Nanobody design against a four-helix bundle copper-binding protein from Micrococcales

Target sequence: MLTSSGNAGIPATIRSWAMPSVFRHTSPGYHELVCAPHRPSCAPHHRMKEQYMHTVEQMLDTYPKDLGGIDRAKLTECIQACFECAQTCTACADACLSEDKVADLTQCIRANLDCADICTTTGSALSRHTGYDANVTRALLEACATACTSCGDSCEQHASMHEHCRICAEACRRCERACRELISSLT

Starting nanobody, numbered sequentially along the chain: QVQLQESGGGLVQAGGSLRLSCTYSGQTDRIRYMGWFRQAPGKERETVATIILKNGNTQYADAVKGRFTISRDNAKDTVYLEMNSLKPEDTAVYYCASGFISVRESDMENWGQGTQVTVSS

Co-folded model of the target and the binder:
Amino acid sequence: MLTSSGNAGIPATIRSWAMPSVFRHTSPGYHELVCAPHRPSCAPHHRMKEQYMHTVEQMLDTYPKDLGGIDRAKLTECIQACFECAQTCTACADACLSEDKVADLTQCIRANLDCADICTTTGSALSRHTGYDANVTRALLEACATACTSCGDSCEQHASMHEHCRICAEACRRCERACRELISSLT
Amino acid sequence: QVQLQESGGGLVQAGGSLRLSCTYSGQTDRIRYMGWFRQAPGKERETVATIILKNGNTQYADAVKGRFTISRDNAKDTVYLEMNSLKPEDTAVYYCASGFISVRESDMENWGQGTQVTVSS
């Protein structure tokens, strides 16, 4: 589910920084444990290197009611993609306002503002499960996918000139994919 | 599912030309970006050329600029790589790939089986 984590999208290959590996203060369950021979509960290496769960996933895991047959992975990805896209689009709109040739970016700015609003609303609604209304959820997802398509296309037109537009287009593509995949999984 | 089918590879002498083709099929609404990538023996796979299907914009690796041309025929669901002025250093397996998120190799989601290009000196 980890689409290249949307790292700043710098075209350079990684020049890794030596991860300050194991002496970071991880949660107790994240520690790199050396198994004592008599500890059958010794976490495997895998458990010691587990990533932090995103709070979206934590909130779904701790929800006090059965969430039904919804695809948890697609829901998680879609919520995360929506909020990332909302932040990225609002930042991109403002970055566009600060460009010397802002007049060439007015359509892109408008698309970014609309996409940010729609993605914020969609991510918020997807985070709620009380009184679930499938018709409202489907309509929001369809609007969000459409907005992400339009904004992605608009930002892509400027991506070679403005790195913030390239980054935003990628966030829009991730969110569009996530919305459409969640729609496809709804009963 | 997206399916990619490459053709056009082969043996050619230095200075020669080849044209590779990649036909895509299946869920084509999941394809926004395509590219050609290559892997020489003992080396990591690298980007050769990419194209945005909707607008035709292209990018090329420095090593192939001016010699290779990526193009599209959206009516035939096909992308091409015209390779001119071939050098022995161009010898590699060439892969077609498609993606939805970006032109970067790491974002490519579907890959062809590859076609061998061998340039003899």

All structures and binding effects here were model predictions, and experiments might show something different.

Trial 1. Against the starting design, the first incumbent, asparagine in place of Arg32 with aspartate in place of Tyr33 likely lost heavily on binding. In CDR1, Arg32 had formed salt bridges with target Asp153 and Glu176, and Tyr33 had hydrogen-bonded to target Glu156 and Arg173. The variant could not be placed reliably. Both replacements were shorter and may have fallen short of those partners.

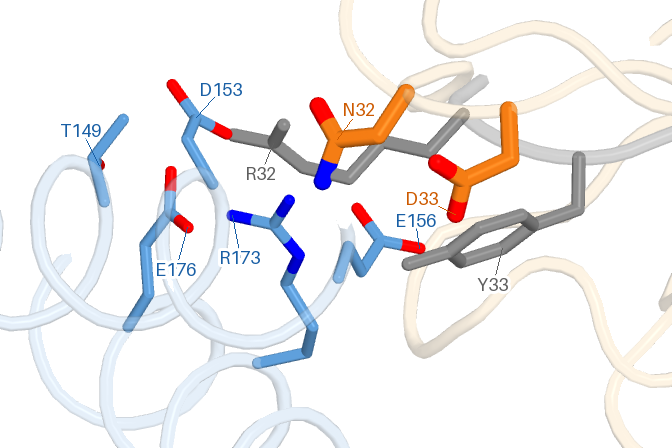
Asparagine in place of Arg32 and aspartate in place of Tyr33 near target Asp153, Glu156, Arg173 and Glu176, with old side chains gray, new ones orange and target residues blue. Dashes in these pictures mark polar contacts in a single prediction; some don't hold up in repeat predictions, and the text doesn't count them.

Trial 2. Phenylalanine in place of Ile52 left predicted binding to the target about unchanged. This CDR2 position had rested against target Glu156, and the larger ring also reached target Asp153. However, the binder's Arg30 and Arg32 lost their salt bridges to target Glu181 and Asp153, respectively, perhaps cancelling the gain. The incumbent stayed.

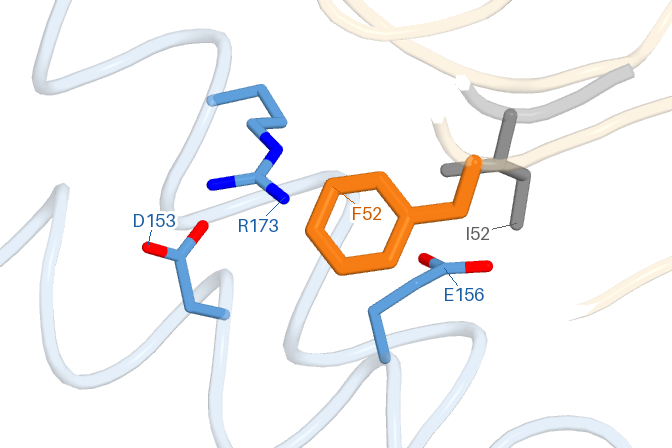
Phenylalanine in place of Ile52, with target Asp153, Glu156 and Arg173.

Trial 3. With serine in place of Arg30 and glutamate in place of Ile101, predicted affinity was severely compromised. Arg30 in CDR1 had paired with target Glu181, while Ile101 in CDR3 had lain against target Glu170, Arg173 and Arg174. No dependable binding geometry emerged. Glutamate might have been repelled by target Glu170, but its effect could not be separated from the serine's.

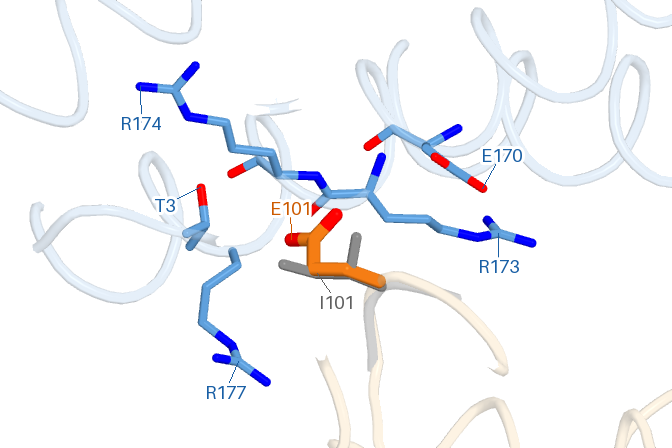
Glutamate in place of Ile101, overlaid on the earlier pose, with target Glu170, Arg173, Arg174 and Arg177.

Trial 4. Against the incumbent, valine in place of Ile52 with leucine in place of Phe100 likely lost by a wide margin on binding. Ile52 had touched target Glu156, and the CDR3 ring of Phe100 had covered target Arg173, Glu176 and Arg177. Aromatic faces generally stack well on arginine, which leucine cannot imitate. With the variant's position uncertain, the cause stayed unresolved.

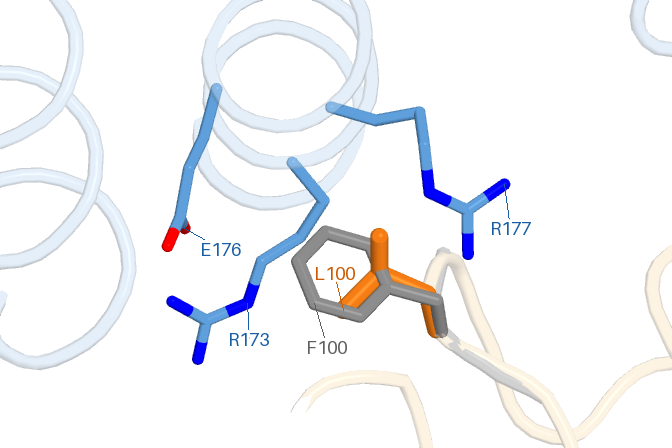
Leucine in place of Phe100, overlaid on the earlier pose, with target Arg173, Glu176 and Arg177.

Trial 5. Glycine in place of Arg32 with leucine in place of Phe100 was predicted to weaken binding to the target greatly. Both original side chains had engaged target Arg173 and Glu176, so the pair probably stripped one patch of two supports. Again the model found no convincing placement.

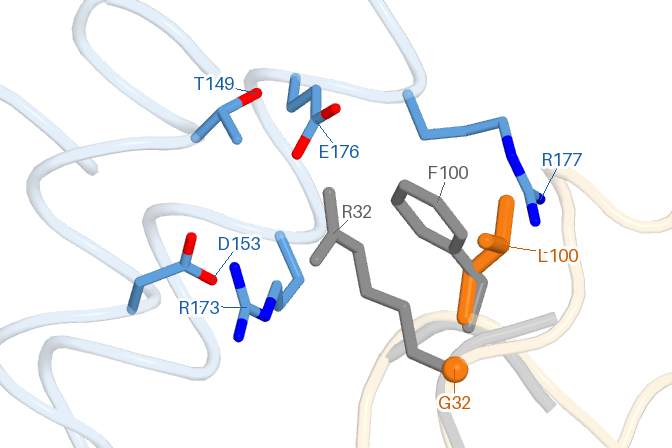
Glycine in place of Arg32 and leucine in place of Phe100, overlaid on the earlier pose, with target Asp153, Arg173, Glu176 and Arg177.

Trial 6. For leucine in place of Ile52 with histidine in place of Arg104, computed affinity fell sharply. Leu52 still met target Glu156. In CDR3, His104 hydrogen-bonded to target Arg166 and Glu170, whereas Arg104 had formed a salt bridge with Glu170 despite the nearby positive charge of Arg166. The binder's Tyr33 also lost its hydrogen bond to target Arg173. Either loss could have mattered.

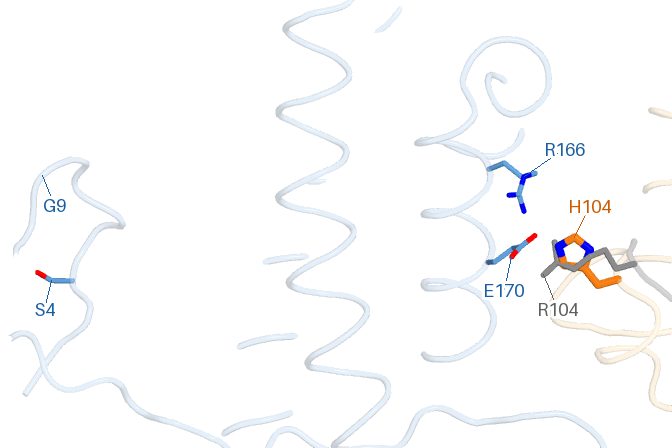
Histidine in place of Arg104, with target Arg166 and Glu170.

Trial 7. Against the incumbent, tryptophan in place of Arg30 with leucine in place of Ile101 likely won on binding. Trp30 gave up the salt bridge to target Glu181 but packed against target Arg177 and Arg180, plausibly turning repulsion near Arg177 into useful contact. As the binder repositioned, Leu101 kept target Arg173 and traded Glu170 and Arg174 for Arg177. Neither mutation could be credited alone, and both entered the new incumbent.

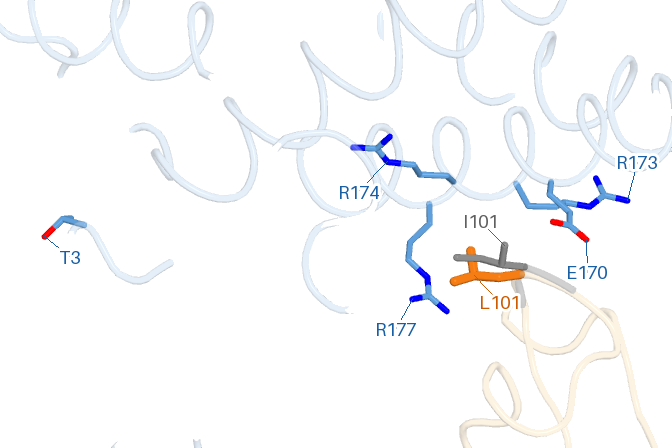
Leucine in place of Ile101, with target Glu170, Arg173, Arg174 and Arg177.

Trial 8. Glutamate in place of Asn55 with glutamate in place of Phe100 weakened modelled binding to the target. Position 55 in CDR2 was peripheral before and after. Glu100 formed salt bridges with target Arg177 and Arg180, but sat near the negative Glu181 and abandoned the ring's contacts with Arg173 and Glu176. The binder's Trp30 also slipped off target Arg177. The new charge pairs apparently did not repay the lost packing.

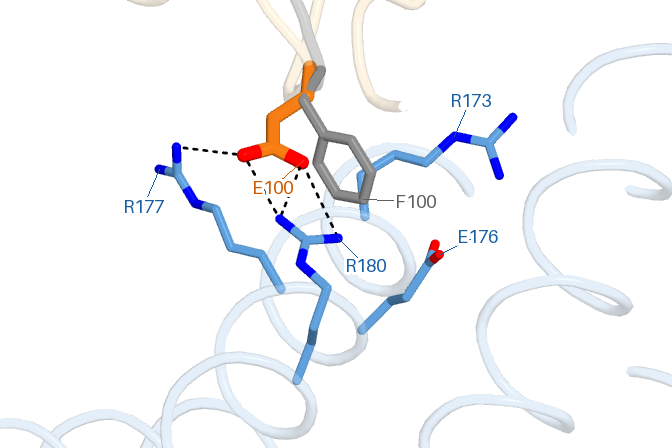
Glutamate in place of Phe100, with target Arg173, Glu176, Arg177 and Arg180.

Trial 9. With glutamine in place of Asp29 and lysine in place of Tyr33, expected affinity was badly compromised. Asp29 in CDR1 had only grazed target Arg180, whereas Tyr33 had linked target Glu156 and Arg173. Neither replacement held a lasting contact. The binder moved, and its Arg32 exchanged salt bridges to target Asp153 and Glu176 for one to Glu156. Losing the tyrosine seemed the likelier cause.

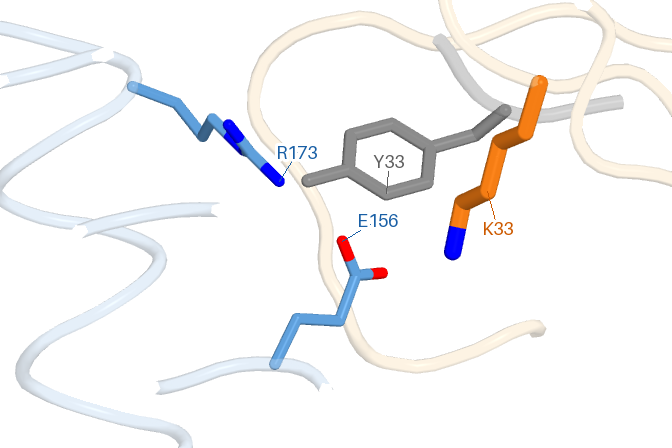
Lysine in place of Tyr33, with target Glu156 and Arg173.

Trial 10. Against the incumbent, serine in place of Lys54 with leucine in place of Phe100 likely lost badly on binding. Serine could not reproduce the salt bridge from Lys54 in CDR2 to target Asp153, and the ring over target Arg173, Glu176 and Arg177 was gone. As with the earlier Leu100 variants, no reliable arrangement appeared, although that leucine had always come with a second mutation.

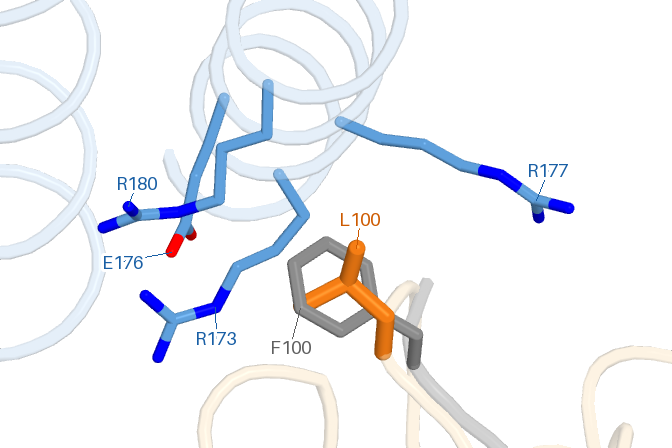
Leucine in place of Phe100, with target Arg173, Glu176, Arg177 and Arg180.

Trial 11. Lysine in place of Arg32 with aspartate in place of Glu109 was predicted to strengthen binding to the target. Lys32 kept the salt bridge to target Glu176 but not the one to Asp153, and Asp109 in CDR3 preserved the pairing with target Arg177. The binder's Trp30 gained contact with target Glu181, and its Leu101 with target Arg174. These conservative mutations may have let their neighbors settle more closely. Both were carried forward.

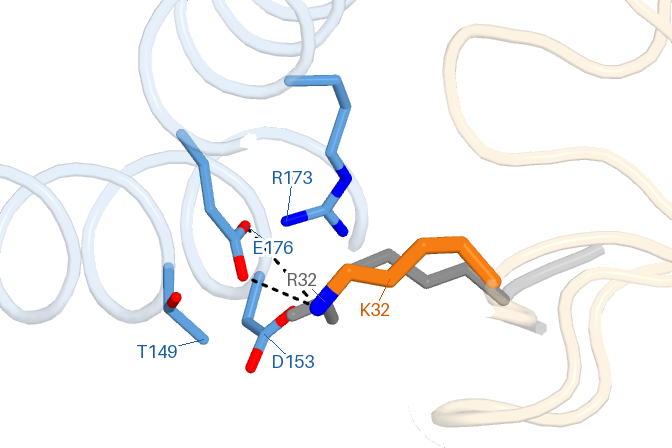
Lysine in place of Arg32, with target Asp153, Arg173 and Glu176.

Trial 12. For phenylalanine in place of Leu101, predicted affinity dropped steeply. The ring retained target Arg173 and Arg174 but lost Arg177. The binder's Ser102 came away from target Glu170, and a backbone hydrogen bond that its Asp29 had by then formed with target Arg180 disappeared. The rigid ring probably fitted this site less well than a branched aliphatic chain.

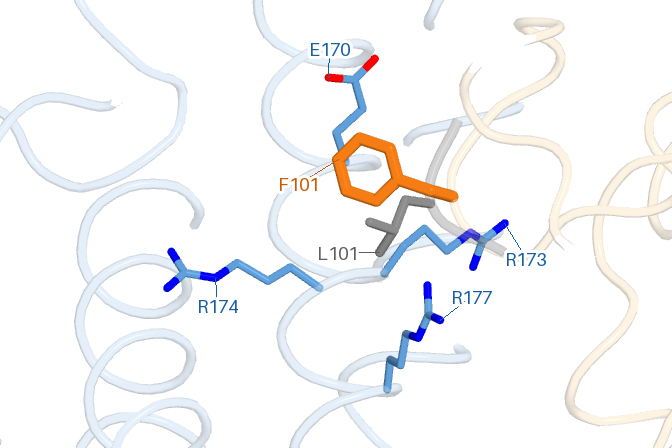
Phenylalanine in place of Leu101, with target Glu170, Arg173, Arg174 and Arg177.

Trial 13. Against the incumbent, arginine in place of Lys54 with phenylalanine in place of Asp109 likely lost heavily on binding. Arg54 maintained the salt bridge to target Asp153, but Phe109 found no stable partner where aspartate had paired with target Arg177. The binder shifted, and its Asp29 lost the backbone bond to target Arg180. Removal of the acid was the more plausible explanation.

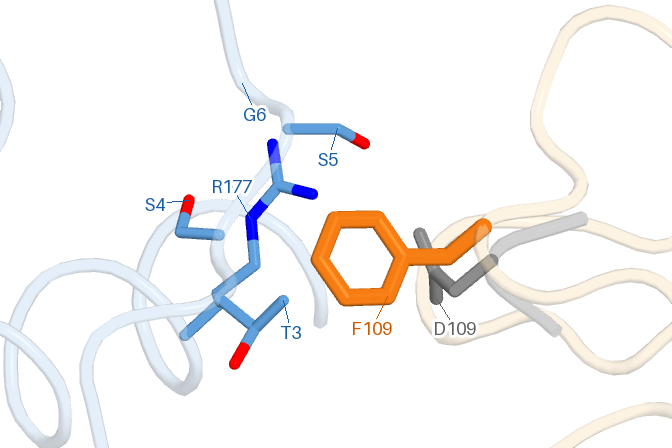
Phenylalanine in place of Asp109, with target Arg177 and residues Thr3 to Gly6.

Trial 14. Methionine in place of Tyr33 weakened computed binding to the target. Tyrosine had packed against and hydrogen-bonded to both target Glu156 and Arg173, while methionine merely brushed Glu156. The binder's Asp29 again lost its bond to target Arg180. This single mutation suggested that the position needed the ring, the hydroxyl or both.

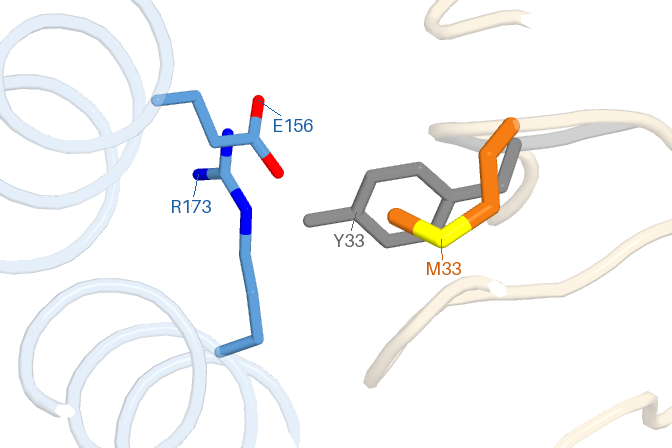
Methionine in place of Tyr33, with target Glu156 and Arg173.

Trial 15. With tyrosine in place of Lys32, predicted affinity improved. Lysine had paired with target Glu176 at the price of holding a positive charge near target Arg173 and Arg180. Tyrosine packed against Arg173 and Glu176 and hydrogen-bonded to the latter. It seemed to satisfy the acid while avoiding repulsion from the arginines, and it joined the incumbent.

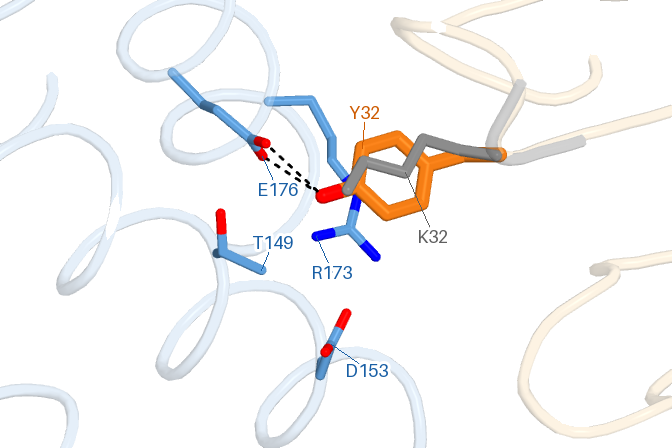
Tyrosine in place of Lys32, with target Asp153, Arg173 and Glu176.

Trial 16. Against the incumbent, tryptophan in place of Leu101 likely lost by a large margin on binding. Of leucine's target partners, Arg173, Arg174 and Arg177, only Arg174 remained. As with phenylalanine, a bigger side chain touched less of the target, suggesting that this site could not accommodate a bulky ring.

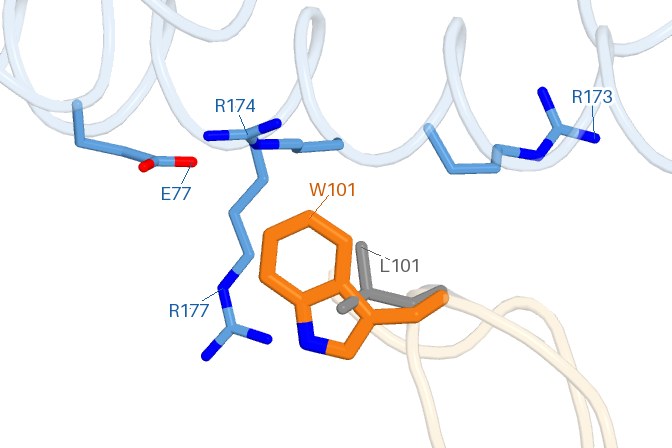
Tryptophan in place of Leu101, with target Arg173, Arg174 and Arg177.

Trial 17. Threonine in place of Ile52 with glycine in place of Phe100 was expected to weaken binding to the target. Thr52 still met target Glu156, but Gly100 scarcely reached target Arg173 and Arg177. The binder moved, separating its Asp29 from target Arg180 and its Trp30 from target Arg177. The missing ring probably contributed, though the contacts did not explain why this variant could be placed when those with Leu100 could not.

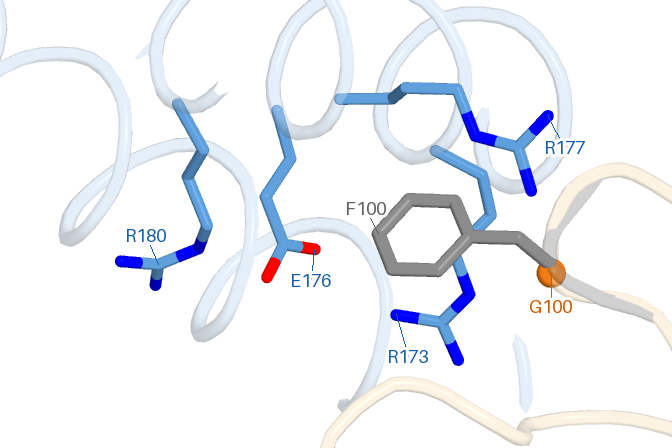
Glycine in place of Phe100, with target Arg173, Glu176, Arg177 and Arg180.

Trial 18. For lysine in place of Tyr32 with isoleucine in place of Asn57, modelled affinity was compromised. Position 57 in CDR2 stayed at the fringe of target Glu156. Lys32 restored the salt bridge to target Glu176 along with the unfavorable proximity to target Arg173 and Arg180. This mirrored trial 15, so the reversion probably accounted for the decline.

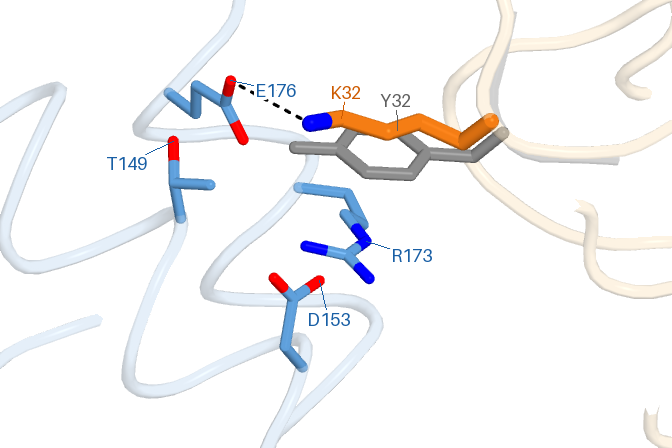
Lysine in place of Tyr32, with target Asp153, Arg173 and Glu176.

The best design was the incumbent from trial 15, carrying Trp30, Tyr32, Leu101 and Asp109. It was predicted to bind far better than the start, with a confidently modelled interface.

Final sequence: QVQLQESGGGLVQAGGSLRLSCTYSGQTDWIYYMGWFRQAPGKERETVATIILKNGNTQYADAVKGRFTISRDNAKDTVYLEMNSLKPEDTAVYYCASGFLSVRESDMDNWGQGTQVTVSS

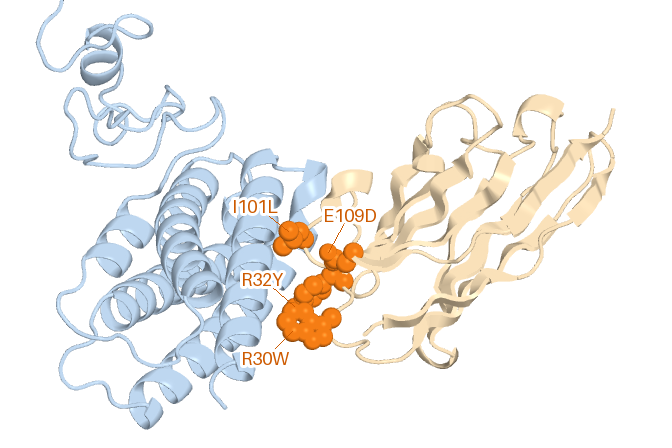
The whole final complex, with the target pale blue, the binder pale orange and side chains that differ from the start as orange spheres.

On this highly charged helical surface, the predictions favored aromatic binder residues lying against the target's arginines and glutamates: Trp30 on Arg177, Arg180 and Glu181, Tyr32 and Phe100 around Arg173 and Glu176, and Tyr33 between Glu156 and Arg173. Binder position 101 preferred a branched aliphatic chain, while position 52 tolerated a ring without benefit.

The favored design also kept salt bridges from binder Asp29, Lys54, Arg104 and Asp109 to target Arg180, Asp153, Glu170 and Arg177, respectively, although none was tested alone. The predictions argued against large rings at binder position 101, giving up the rings at 33 or 100, and placing positive charge at 32, and perhaps 30, beside the target's arginines.